A phenylalanine at the start of a short helix is the landmark of this site on a GNAT family acetyltransferase from Legionella, offering an aromatic ring on a surface rich in charged side chains.

Target sequence: MKSKIDFRAITFADIPLMLRWFNTPHVQEFYSLRPWTEEEVLAKLTPYISGDKPVSGFIVLLDENPIGYLQSYKVSDYPWPNQNLPEEIVKTAVGMDLFIGDKDFLGKGLGQRIIQTFIETHVCPQYQYCIVDPDIRNVPAIRCYERLEFKEHQVIDTKDALQRPTKLMLMILMCG

Starting minibinder, with three helices and 75 residues: MEDLEEEFEEFAEEYREFRRDFFEEFGVDPDEVPEEVRREFEEEFGDAFDEFALEYREFFRELEGDEEFRELFER

Predicted starting complex, target first:
Amino acid sequence: MKSKIDFRAITFADIPLMLRWFNTPHVQEFYSLRPWTEEEVLAKLTPYISGDKPVSGFIVLLDENPIGYLQSYKVSDYPWPNQNLPEEIVKTAVGMDLFIGDKDFLGKGLGQRIIQTFIETHVCPQYQYCIVDPDIRNVPAIRCYERLEFKEHQVIDTKDALQRPTKLMLMILMCG
Amino acid sequence: MEDLEEEFEEFAEEYREFRRDFFEEFGVDPDEVPEEVRREFEEEFGDAFDEFALEYREFFRELEGDEEFRELFER
Repeated sequence: MKSKIDFRAITFADIPLMLRWFNTPHVQEFYSLRPWTEEEVLAKLTPYISGDKPVSGFIVLLDENPIGYLQSYKVSDYPWPNQNLPEEIVKTAVGMDLFIGDKDFLGKGLGQRIIQTFIETHVCPQYQYCIVDPDIRNVPAIRCYERLEFKEHQVIDTKDALQRPTKLMLMILMCG
Repeated sequence: MEDLEEEFEEFAEEYREFRRDFFEEFGVDPDEVPEEVRREFEEEFGDAFDEFALEYREFFRELEGDEEFRELFER
């Protein structure tokens, strides 16, 4: 039987797992960016868990085993600097960010399956667009989004969480 | 300003006590929580954690407004 991908809301029971993942080298490359303390992980994720911030955080499950994290948000709540997005897209778009936590799951097509499953179950039923913003250096992620029919839209010049100059590729998928 | 670091540590210590009480009672490694145990945790303590988060809500907003700590709150 085919393995199953599911999503469940992140909870406080997941903080130790998230701390381990945020301190894993391949997650640090484009996601967590540097070492994190438990205090920092708590401060970042508590508002997502409690609903005080409009970010929906999910633990990604493969046959009920946690393998990664995905978060989604309305694009209207988190605009990019100098974004050139039509108002109709902004009003009806969901953005997302994700990582696979264990390196043993990398390179096996799971990222594509995770993204496709999430879009089908959590995005396109209620929204018209999905937008992602991978670092332009993250070629594997960009290629994965292209295979899922995301189209390159705009390069955003910005700063990452470490205040370093960075370039993000906004890519858009139209639900349909 | 000086109080933010102290509040940060108090926040983390309260969480560690809560985590210790729960996961030690079940004999579970916090880094490898079975999904069945996670569901039991949510059934038993979800409301308590919601109250914990509300107690520190203004603290998180203060951190987000602080130039040194605000990067934690970038999505």

That phenylalanine, target F12, initially meets binder Y15, F49 and F52. All structures and binding changes described here are computed, not measured. Each design modifies the best one so far, called the working design, and its replacements are kept only if predicted binding improves.

## Design 1: F60R and F73W

Binder F60 rests against target A43, T46 and P47, and binder F73 against target A43 and K53. Due to F60R and F73W, the predicted interaction is undermined.

The binder shifts: R60 keeps target P47 and forms a salt bridge with D52, while W73 only grazes target K44. Losing both rings' contact with A43 may outweigh the new charge pair.

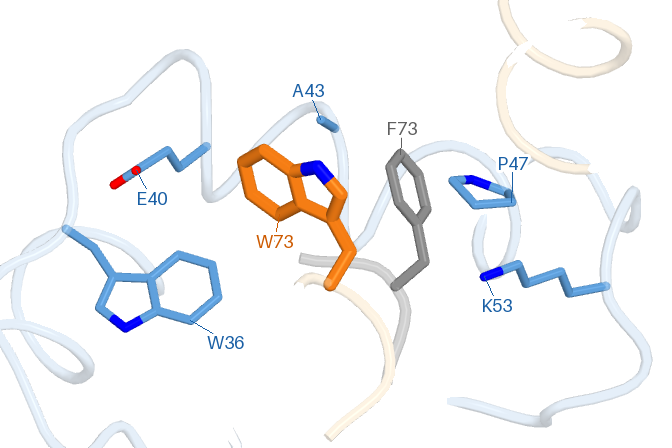
F73W, with the old side chain gray, the new one orange, and target W36, E40, A43, P47 and K53 blue. Each close-up shows one of several predicted models, with close polar atoms joined by dashes; the description keeps to bonds found in a majority of the models.

## Design 2: F8L and E71D

Binder F8 lies against target E39, E40 and A43, while binder E71 pairs with target R34. The predicted affinity conferred by F8L and E71D exceeds that of the working design, and both are kept.

L8 retains target E39 and A43, and the shorter D71 hydrogen-bonds to target Q163. Leucine may fit this partly acidic surface more easily, but either replacement could account for the gain.

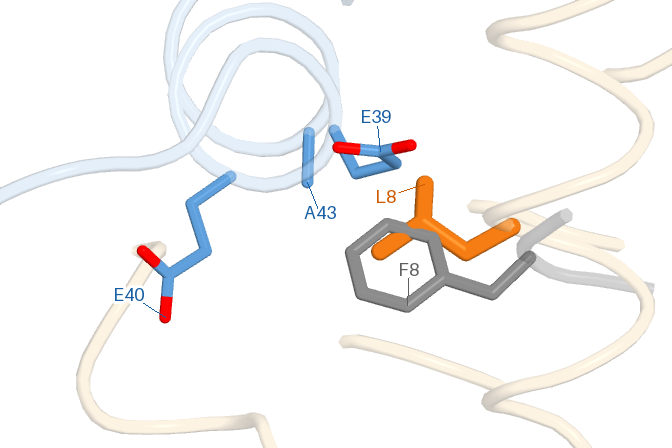
F8L beside target E39, E40 and A43.

## Design 3: A12P and F60V

Binder A12 touches target E39, and binder F60 covers target A43 and T46. With A12P and F60V in place, modelled binding is much weaker than for the working design.

P12 adds contact with target L42, while V60 reaches only target P47. Proline lacks the backbone hydrogen a helix needs and probably strains helix 1; valine may also be too small to stand in for the ring.

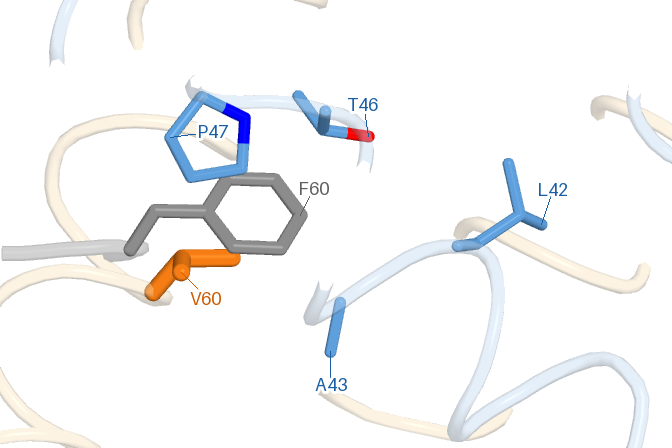
F60V with target L42, A43, T46 and P47.

## Design 4: R19Y

Binder R19, in helix 1, only brushes target P16. Due to R19Y, the computed interaction is reinforced, and tyrosine joins the working design.

Y19 settles against target F12 and A13, which binder F45 ceases to touch. An aromatic ring probably suits this nonpolar patch better than a flexible, charged side chain does.

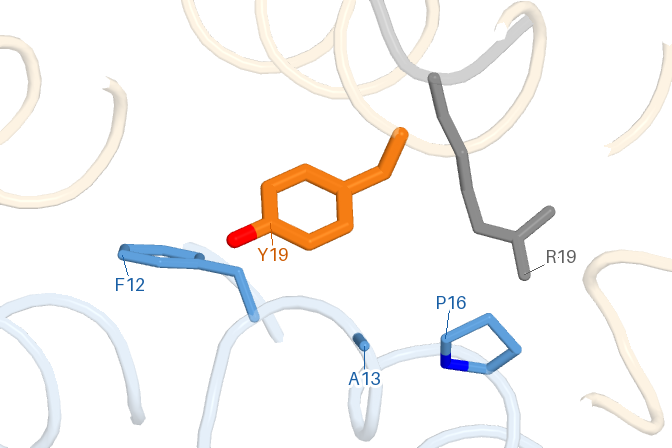
R19Y near target F12, A13 and P16.

## Design 5: D31E and R38A

Binder loop residue D31 hydrogen-bonds through its backbone to target R20. Binder R38 touches target A13 and the similarly charged R8. The expected affinity with D31E and R38A trails that of the working design.

E31 gains a salt bridge with target R20 and contact with P16, but A38 hardly reaches target A13. The arginine's packing may be worth more than relief from repulsion, although the two replacements cannot be separated.

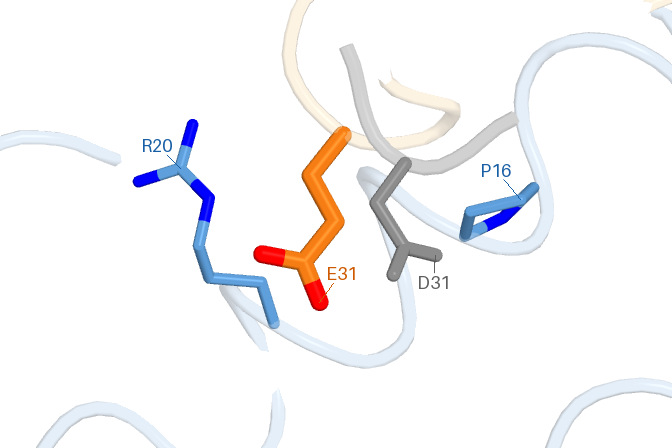
D31E with target P16 and R20.

## Design 6: E74H

Binder E74, in the tail, touches target A161 and hydrogen-bonds through its backbone to K44. With E74H in place, binding is predicted to be much weaker.

H74 keeps both contacts, so they do not explain the drop. Losing a negative charge near the target's lysine may matter, as may distant changes such as binder Y19 leaving target F12.

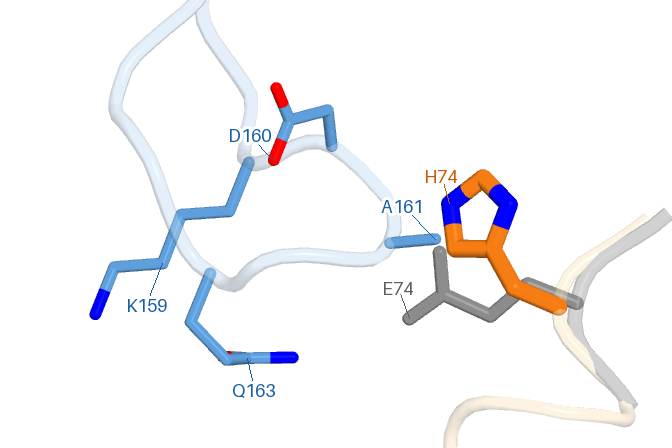
E74H beside target K159, D160, A161 and Q163.

## Design 7: E32D and F45Y

Binder E32 grazes target R20, and binder F45 has no persistent target partner. Together, E32D and F45Y undermine the modelled interaction.

Neither new residue holds a target contact. The cost seems indirect, since binder Y19 loses target F12 and binder E42 loses its hydrogen bond to target A13.

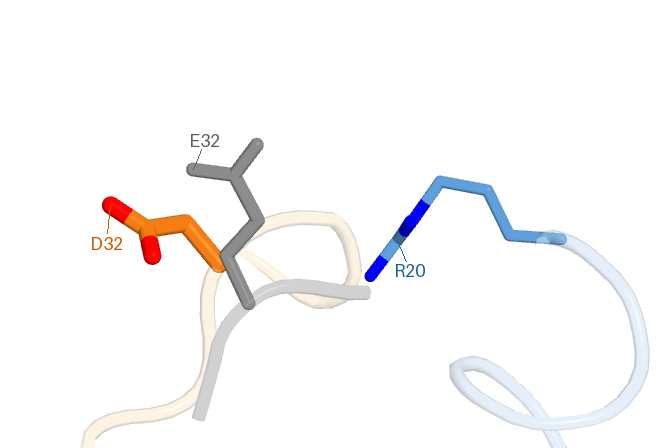
E32D with target R20.

## Design 8: E42S and E74H

Binder E42 hydrogen-bonds to target T11 and the backbone of A13, while binder E74 meets target K44 and A161. The computed affinity conferred by E42S and E74H falls far below that of the working design.

S42 keeps only T11. H74 adds contact with target D160 and a hydrogen bond to the K159 backbone. E74H was already very costly alone, and these extra contacts do not rescue it.

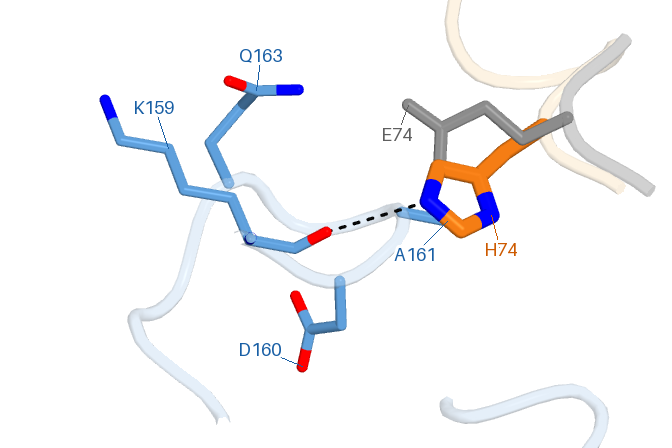
E74H near target K159, D160, A161 and Q163.

## Design 9: P30M and F49N

Binder P30 lightly touches target P16, and binder F49 leans on target F12. With P30M and F49N in place, predicted binding is far weaker.

M30 makes fuller contact with P16, and N49 still meets F12. A small polar amide is probably a poor partner for that ring, though removing proline could also loosen the binder's loop.

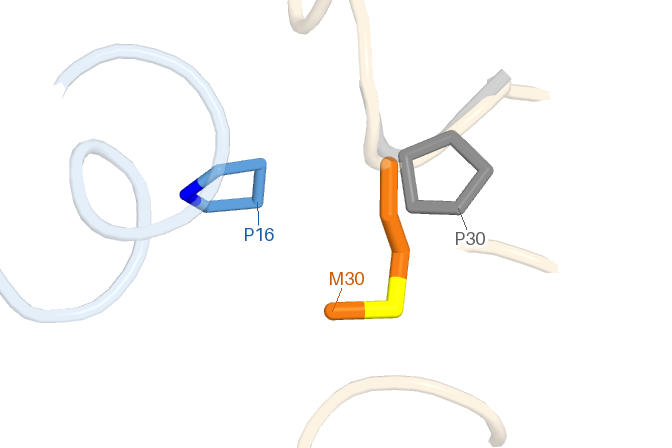
P30M beside target P16.

## Design 10: E42S

Binder E42, which spans target T11 and A13 from helix 2, is now replaced alone. Due to E42S, the predicted interaction weakens.

Serine preserves the hydrogen bond to T11 but loses both packing and hydrogen bonding at A13. Glutamate's length appears necessary to reach both residues.

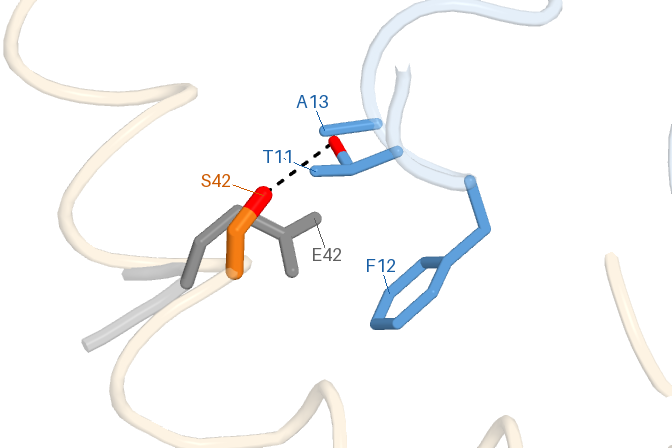
E42S with target T11, F12 and A13.

## Design 11: F45Y

Binder F45 sits in helix 2 without a lasting target contact. The modelled affinity conferred by F45Y alone trails that of the working design.

Y45 finds no partner either. As in design 7, binder Y19 loses target F12 and binder E42 loses its bond to target A13, suggesting that the added hydroxyl disturbs neighbouring side chains.

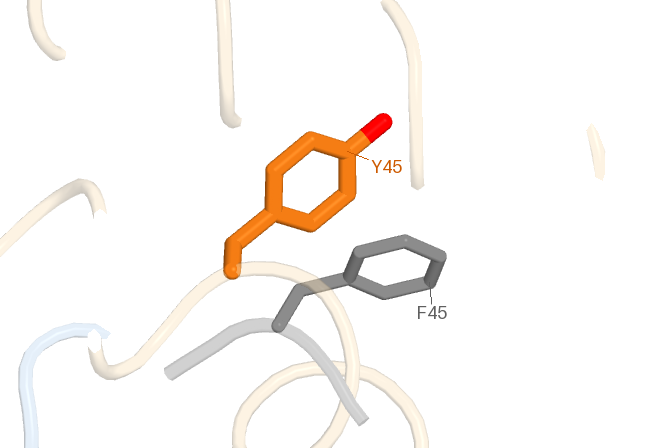
F45Y, with no target residue close enough to draw.

## Design 12: Y19I and R38Y

Binder Y19 covers target F12 and A13, and binder R38 lies against target R8 and A13. With Y19I and R38Y in place, binding is expected to be far weaker.

The binder can no longer be placed reliably, so its new contacts are unknown. Changing two residues that flank target A13 may disrupt that whole patch.

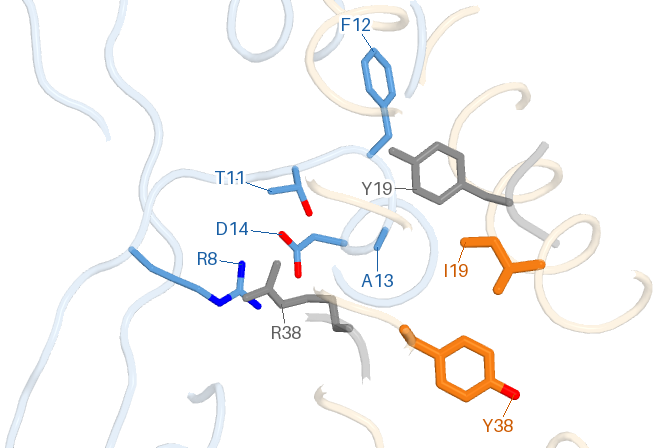
R38Y and Y19I laid onto the earlier design's pose, with target R8, T11, F12, A13 and D14.

## Design 13: R39M

Binder R39, in helix 2, just reaches target E64. Due to R39M, the computed interaction is severely undermined.

M39 has no stable target contact, and binder Y19 loses target A13. These small changes do not explain so large a drop, though lost attraction to the target's glutamate may contribute.

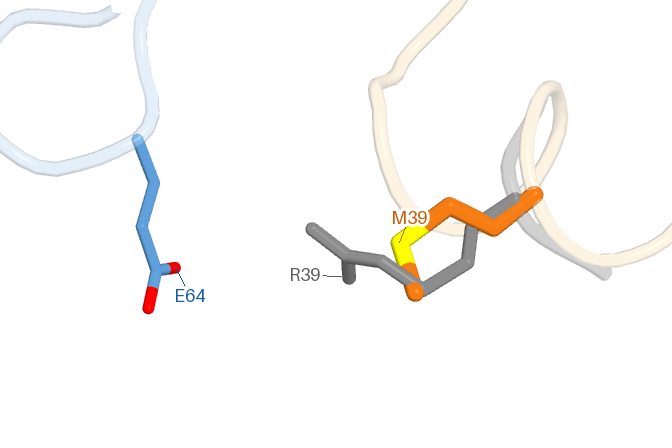
R39M near target E64.

## Design 14: E35P and L54G

Binder E35 forms a salt bridge with target R8, and binder L54 touches target S50. The predicted affinity with E35P and L54G lags far behind that of the working design.

Both contacts disappear. Proline and glycine also tend to destabilize helices, so helix 2 may suffer in shape as well as in its direct contacts.

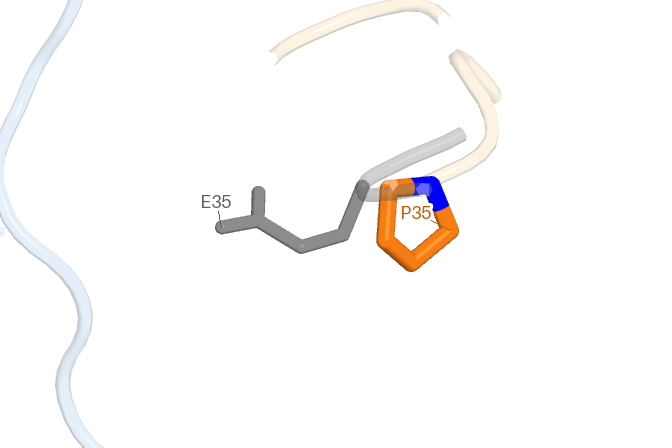
E35P, with the old binder laid onto the new pose and no target residue close enough to draw.

## Design 15: E9R

Binder E9, in helix 1, rests against target E39. With E9R in place, modelled binding is weaker than for the working design.

Although its charge is complementary, R9 scarcely touches E39 and forms no salt bridge. Binder E42 also loses target A13. An opposite charge seems to help little without the geometry to pair it.

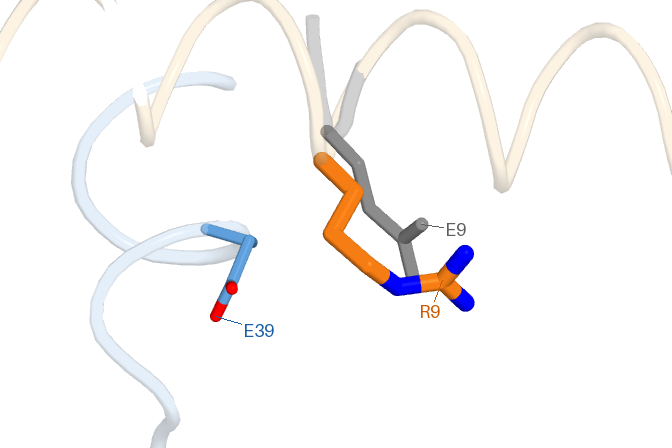
E9R beside target E39.

## What this target wants

The best overall is design 4, which carries F8L, R19Y and E71D and is predicted to bind far better than the start.

Final sequence: MEDLEEELEEFAEEYREFYRDFFEEFGVDPDEVPEEVRREFEEEFGDAFDEFALEYREFFRELEGDEEFRDLFER

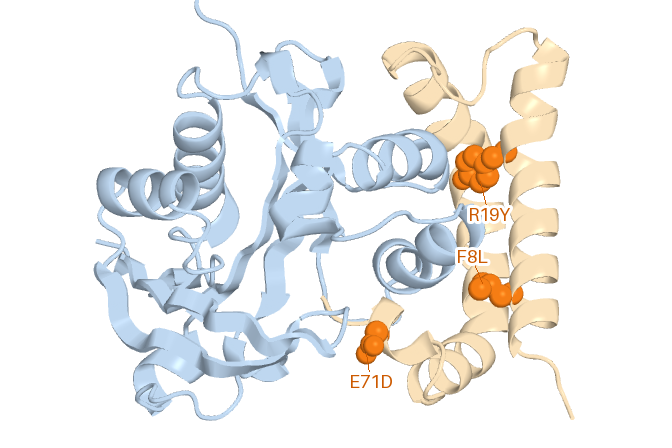
The final complex, with the target pale blue, the binder pale orange and side chains that differ from the start as orange spheres.

The predictions favor aromatic side chains around target F12, supplied by binder Y15, Y19 and F49; only Y19 is an individually demonstrated gain. They also favor glutamate at binder position 42, long enough to span target T11 and A13. Nonpolar binder residues L8, F11, F60 and F73 cover the target helix bearing L42, A43 and T46.

Polar contacts complete the modelled interface: binder R16 pairs with target E38 and E39, binder E35 with target R8, binder D71 with target Q163, and binder R75 with target D133. Single replacements also support keeping binder E9, R39, F45 and E74, even where direct contact is sparse.

The predictions argue against proline or glycine in the helices and against exchanging interface rings for small or polar side chains, although that evidence comes from paired replacements. They likewise discourage giving up existing packing for a new salt bridge.